Client: What chemical problem does this site on the Dehalococcoides ribosomal protein S18-alanine N-acetyltransferase pose?

Consultant: It mixes exposed greasy side chains with backbone polar groups and charges, so a binder must cover the former without stranding the latter. All structures and effects here are computed by a model, not measured.

Client: The target sequence is MTYLIRPIKDQDIPELNQIDKEAFPTMWPATNFKREMENIMAHYMVLVDEDISRGASPEISPNIWKRLWSCIRQDNGVVRQDTDCPKVIGYSAIWVMAGSAHLVSVAVRDSFRRKGFGELLLMSSLKEAIKHKCFEMTLEVRVSNIVAQNLYLKYGFAIKGIRKKYYLDNHEDALIMTLDSIDSPDFPSKLEEYKNSHTRKWKTTPGMAELAS

The starting 72-residue minibinder, our first parent sequence, is MSEEEMKKARKKFRKLMKELKILLKIMEESKGKPSRKREYLYMDFEPLIIKQLRELFKLDPGLRKEFLEEMS

Structure prediction before any mutation:
């Protein structure tokens, strides 16, 4: 499986709305991705399946014929859903102001969770923050989300505080976690080590251009 | 203070002013549609912007005058 992380595009919005509803079903107001794209301080990165995203090529690939045959066979009274072959796997977003990055969203489709994609989006968000010359990254995470907390601890985030009743669905507290000194000279090589370790674990074919672009 | 340091300070001032205006616009657009995330983003970013502006005002007091005129 080949995938790419790239900036958000208008064509992604329908699938991003689906992912947001899965990941944040009680969030109000719902994310307005079109308005977020107009905010020059906001940087949205989208993780896509590159094999599916190669859409209408002049040349017909064997994979496209298999997908077409699958859709045709399901016409006999079975509702075909675009989510059967999703192009967009997940996304992340940072806001950058005053040299500080805030990781405001990381979401992965439920069917693609626990496959290392959240970590890829975190790495891409850190590269984006470094590109904008940020000295730190801050985020909120549910106190119950031990998996995400451990991922952030692995990357050197430290717990800085608590926002009481931050999540409106269940009034759960958020931990405030901050990674300081991402502008240090050694951090880019640390990030490369994380990328290499991730590649070995998941046997993916990542490119730094695919993670950073 | 060198000419290069003055240019760097002015460039940083223009960037911080642009960021502050965007932050204020986002908060104004959120009236009637409250969001804890946007409230906390404002509470986190606004002090950082103001702190850095104050540091620039110590380096170049003329920037303080420009700030007050622009925010009036």
């Amino acid at each position: 499986m080949t995938y790419l992380i790239r900036p958000i595009k208008d064509q992604d919005i329908p699938e991003l709305n689906q992912i947001d509803k899965e990941a944040f079903p009680t969030m109000w107001p719902a994310t307005n991705f079109k308005r977020e794209m107009e905010n020059i301080m906001a940087h949205y990165m989208v993780l896509v399946d590159e094999d599916i995203s190669r859409g209408a090529s002049p040349e017909i690939s064997p994979n496209i014929w298999k997908r077409l045959w699958s859709c045709i066979r399901q016409d006999n009274g079975v509702v075909r859903q675009d989510t059967d072959c999703p192009k967009v796997i997940g996304y992340s977003a940072i806001w950058v102001m005053a040299g500080s990055a805030h990781l405001v969203s990381v979401a992965v489709r439920d069917s693609f969770r626990r496959k290392g994609f959240g970590e890829l989006l975190l790495m891409s968000s850190l590269k984006e923050a470094i590109k904008h010359k940020c000295f730190e990254m801050t985020l909120e995470v549910r106190v119950s989300n031990i998996v995400a907390q451990n991922l952030y601890l692995k990357y050197g985030f430290a717990i800085k505080g608590i926002r009481k009743k931050y999540y409106l669905d269940n009034h759960e507290d958020a931990l405030i976690m901050t990674l300081d000194s991402i502008d240090s000279p050694d951090f880019p090589s640390k990030l490369e080590e994380y990328k290499n370790s991730h590649t070995r674990k998941w046997k993916t074919t990542p490119g730094m251009a695919e993670l950073a672009s | 203070m060198s000419e290069e340091e003055m240019k760097k300070a002015r460039k940083k001032f223009r960037k911080l002013m642009k960021e502050l205006k965007i932050l204020l616009k986002i908060m104004e657009e959120s009236k009637g549609k409250p969001s804890r995330k946007r409230e906390y983003l404002y509470m986190d970013f606004e002090p950082l912007i103001i702190k850095q502006l104050r540091e620039l005002f110590k380096l170049d007091p003329g920037l303080r005058k420009e700030f007050l005129e622009e925010m009036s």

Are R36L, Y40Q, L41T and Q52L together a gain or a loss for binding?

Consultant: A large predicted loss, with no reliable pose. In the parent sequence, these helix 2 residues provide hydrogen bonds to the target backbone (R36, Q52) and packing against target Y166 (R36, Y40) and W95, H102 and V104 (L41). Leucine side chains cannot hydrogen-bond, and threonine offers less greasy surface, but no single cause is isolated.

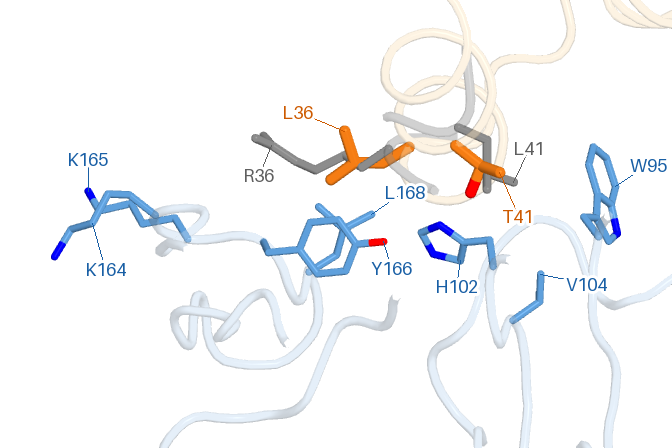
R36L and L41T near target W95, H102, V104 and Y166, with old side chains gray, new ones orange and target residues blue. Each close-up shows one of several predicted models, with close polar atoms joined by dashes; the discussion ignores those that don't recur across predictions.

Client: Do E19A, R36W and K37Y leave the target bound more firmly?

Consultant: No, far less firmly, the model predicts, and it cannot place the binder with confidence. E19, R36 and K37 normally hydrogen-bond to the backbone of target A98, K164 and V104, respectively. Alanine and bulky rings may be poor substitutes for such flexible polar arms.

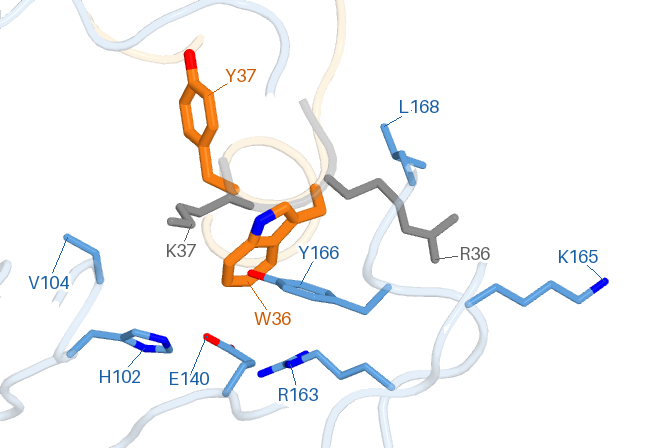
R36W and K37Y, overlaid on the parent sequence's pose, near target V104, R163 and Y166.

Client: Suppose E19D, K37R, L41F and I49L are present. Is the binder poorer?

Consultant: Yes, much poorer in prediction, with an uncertain pose. Although conservative, these replacements shorten E19's reach toward target A98 and enlarge K37 and L41 beside target V104. I49 only grazes the target to begin with.

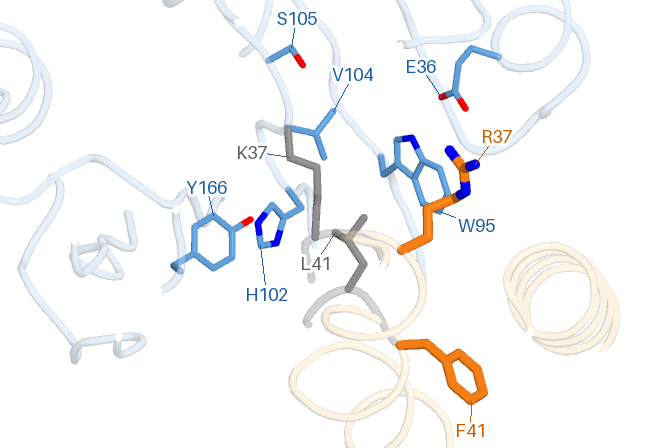
K37R and L41F, overlaid on the parent sequence's pose, near target W95, H102 and V104.

Client: Is the candidate with K18W, E29Y, S35M and I49V a gain or a loss?

Consultant: Seemingly a large loss, as no dependable complex is predicted. On helix 1, K18 rests against target I40, and E29 forms a salt bridge with target R35 that tyrosine cannot make. The other positions are peripheral, and the cause remains unresolved.

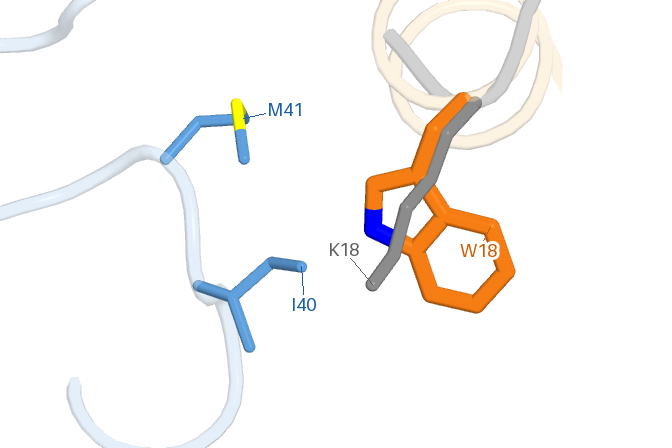
K18W, overlaid on the parent sequence's pose, near target I40 and M41.

Client: Does F57Y make the binder hold more firmly?

Consultant: No, about as firmly, by prediction. Neither ring at this helix 2 position keeps contact with the target, so the hydroxyl presumably has little to offer. The starting design remains the parent sequence.

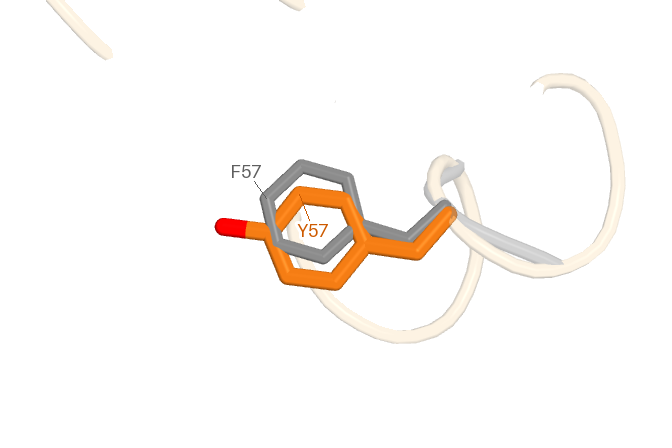
F57Y, with no target residue close enough to draw.

Client: With E19N, G32A, P34F and L41V, is the binder poorer?

Consultant: Yes, it is predicted to be poorer. N19 keeps the hydrogen bond to target A98 but leaves target M41, while V41 no longer reaches target V104. Shorter side chains may cover the site less well, though the loop replacements at 32 and 34 could also matter.

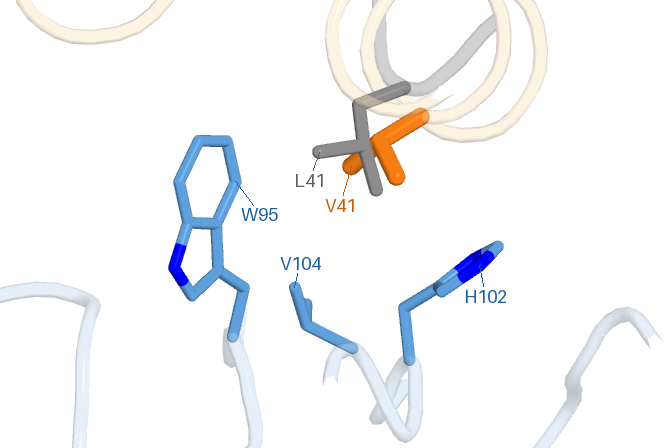
L41V near target W95, H102 and V104.

Client: Do S30Q, R38M and F45Y amount to a gain or a loss?

Consultant: A predicted gain, so this becomes the parent sequence. M38 trades a salt bridge with target E36 for packing on target W95, whose broad ring suits methionine. Y45 retains phenylalanine's packing and adds hydrogen bonds to the backbone of target W95, S100 and H102. Q30 makes no lasting contact. The credit belongs to the combination.

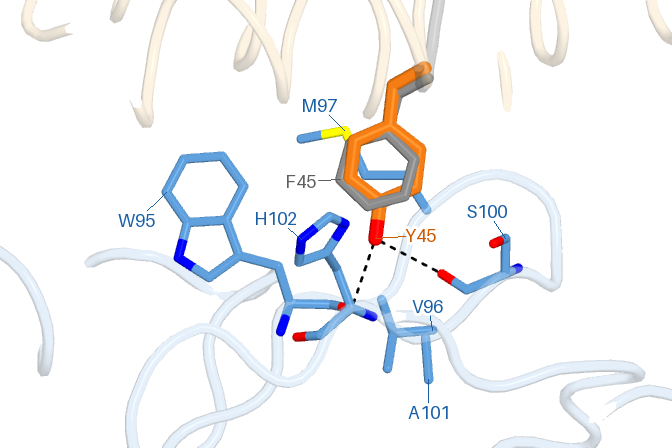
F45Y near target W95, M97, S100 and H102.

Client: Do E19M, E29Q, R36Q and L48V give firmer binding than this parent sequence?

Consultant: No, the modelled binding is far weaker. M19 and Q36 still pack but give up the hydrogen bonds to the backbone of target A98, K164 and K165. V48 shifts from target A98 and F135 to M97. Q29 gains a hydrogen bond to target R35, apparently too little compensation.

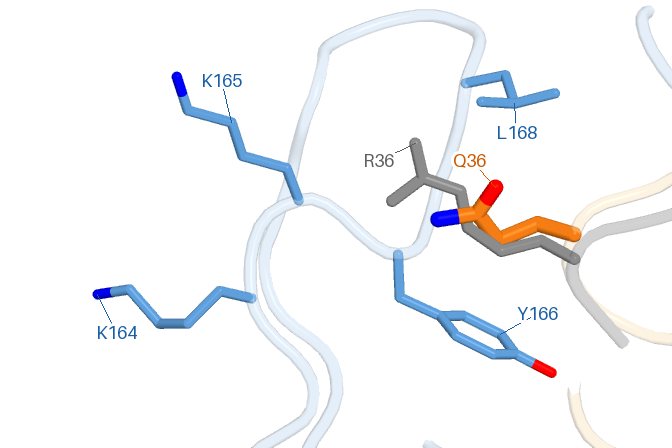
R36Q near target K164, K165, Y166 and L168.

Client: Suppose I22T is present. Does the binder become poorer?

Consultant: No, better in prediction, and it is carried forward. Threonine, on helix 1, touches target I40 and M41 just as isoleucine does. Elsewhere, E29 regains its salt bridge to target R35 and Y45 rearranges its hydrogen bonds. The smaller residue may let the binder settle differently, but its own contacts don't explain the gain.

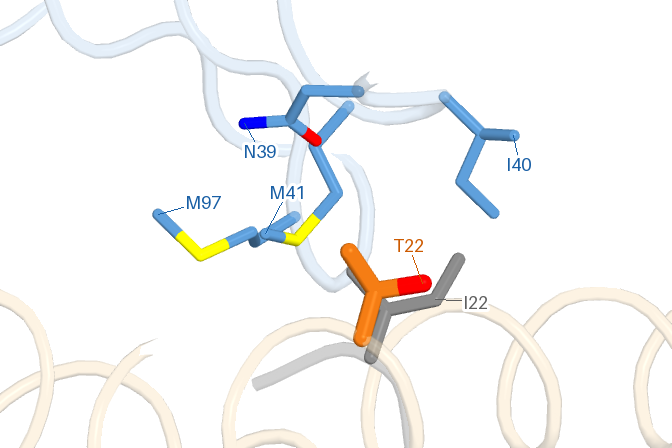
I22T near target N39, I40, M41 and M97.

Client: Are T22D, D44Q and Y45F a gain or a loss?

Consultant: A large loss, according to the model. D22 brings a charge beside greasy target I40 and M41 and scarcely meets them. Q44 exchanges the salt bridge with target R163 for hydrogen bonds to target S100 and H102, which F45 can no longer make. The misplaced charge and broken ion pair are plausible causes.

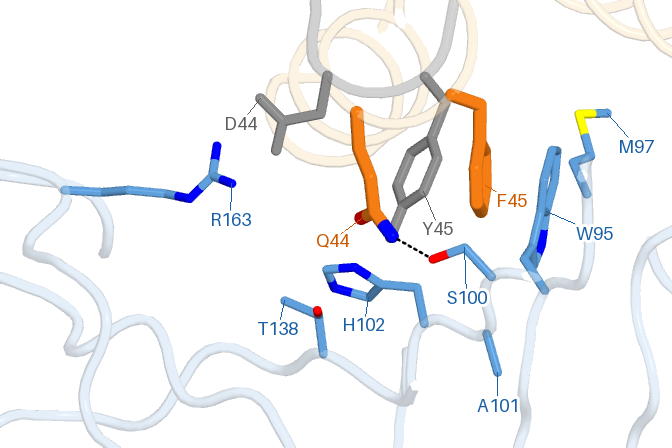
Y45F and D44Q near target W95, S100, H102 and R163.

Client: Does L41I alone leave the target bound more firmly?

Consultant: No, the prediction is far less firmly. Isoleucine keeps target W95 but loses H102, and Y45's hydrogen bonds shift. Branching closer to the backbone may disturb the fit in this particular parent sequence.

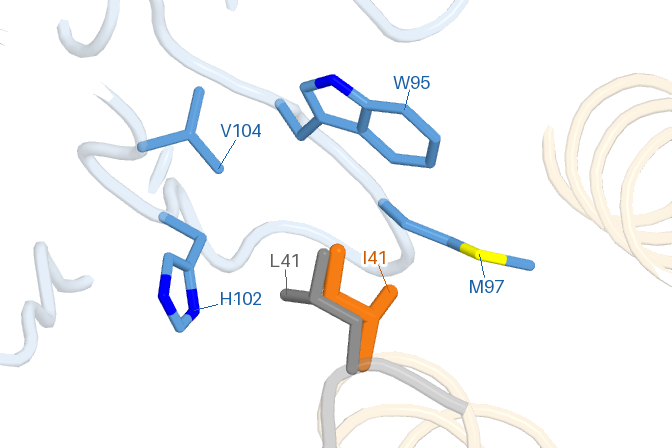
L41I near target W95, M97, H102 and V104.

Client: Would K18F, P34A, P47D and I50Q make a poorer binder?

Consultant: No, a better one is predicted, and it becomes the parent sequence. F18 covers target M41 as well as I40, a hydrophobic patch that suits a ring. A34 brushes target P29, while D47 and Q50 make no steady target contact, though removing a helical proline could help the fold. K37 and L41 also gain packing on target V104. No replacement can be credited alone.

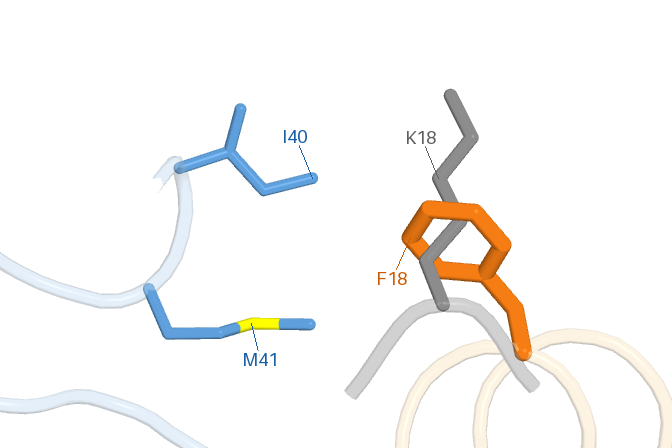
K18F near target I40 and M41.

Client: What about K33L, K37E and L41F: gain or loss?

Consultant: Seemingly a large loss in modelled binding. E37 moves to target Y166, giving up lysine's packing and backbone hydrogen bond at target V104. Glutamate's carboxylate cannot donate such a bond. F41 loses target W95, while loop position 33 stays marginal.

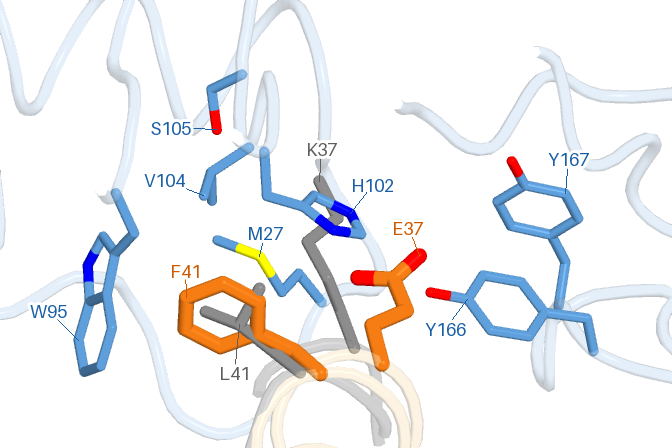
L41F and K37E near target W95, H102, V104 and Y166.

Client: Does L41I bind more firmly when made in the current parent sequence?

Consultant: No, about as firmly in prediction, so leucine stays. Here isoleucine loses target W95 but holds H102 and V104. Keeping H102 may explain the contrast with the earlier candidate; either way, the effect depends on context.

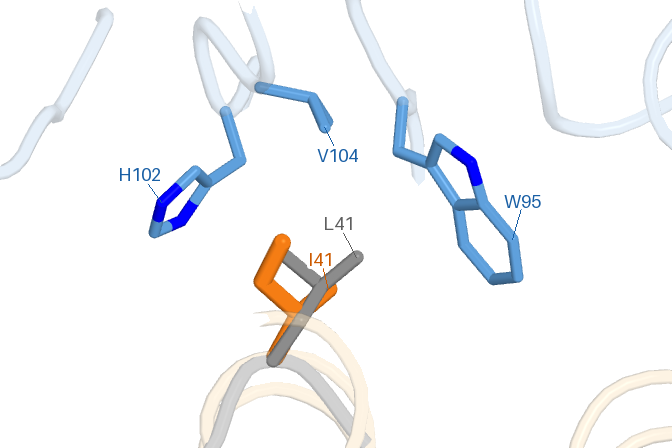
L41I near target W95, H102 and V104.

Client: Suppose Y45F is the only replacement. Is the binder poorer?

Consultant: No, it is expected to be about as good, and the parent sequence stays. The hydrogen bonds vanish, yet the ring still packs on target W95, M97, S100 and H102. This suggests that the hydroxyl is dispensable here, and cautions against crediting it for the earlier gain.

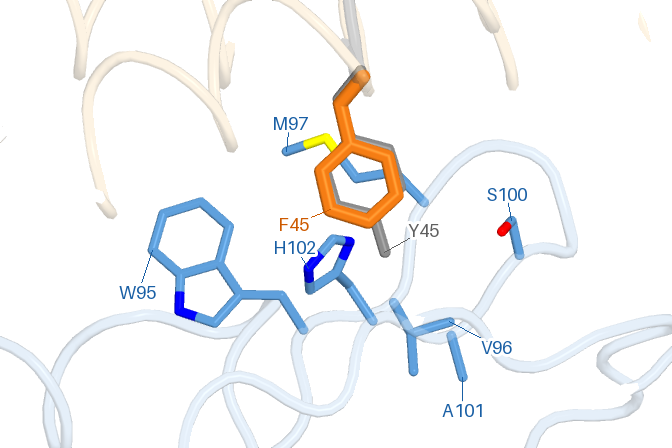
Y45F near target W95, M97, S100 and H102.

Client: Which design is best overall?

Consultant: The one carrying K18F, I22T, S30Q, P34A, R38M, F45Y, P47D and I50Q. It has a confidently modelled interface and is predicted to bind far better than the start.

Its sequence is MSEEEMKKARKKFRKLMFELKTLLKIMEEQKGKASRKMEYLYMDYEDLIQKQLRELFKLDPGLRKEFLEEMS

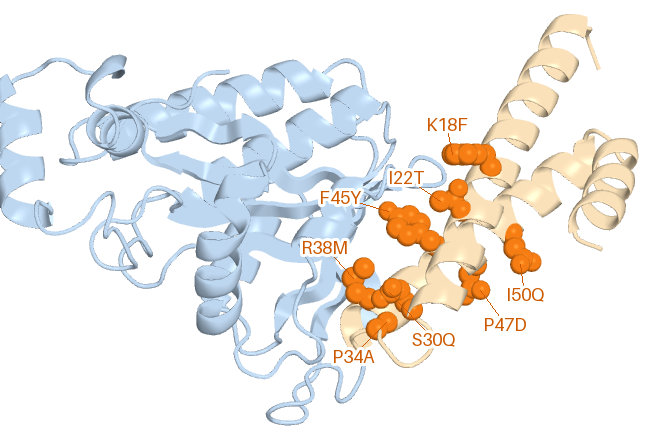
The final complex, with the target pale blue, the binder pale orange and side chains that differ from the start as orange spheres.

Client: What does this target want from a binder?

Consultant: The predictions favor hydrophobic cover over target W95, M97 and H102, with leucine at binder position 41 and an aromatic ring at 45, flanked by M38. Beside target I40 and M41, they favor the small, neutral T22 and the combination containing F18. Around this core, the best design keeps E19, R36, K37 and Q52 hydrogen-bonded to the target backbone, Y40 against target Y166, and D44 paired with target R163.

The predictions argue against replacing those polar anchors, putting a negative charge at 22 or 37, or changing the size of residue 41. That evidence comes from combined replacements, so it is tentative for any one position. Even isoleucine at 41 is tolerated only in some surroundings.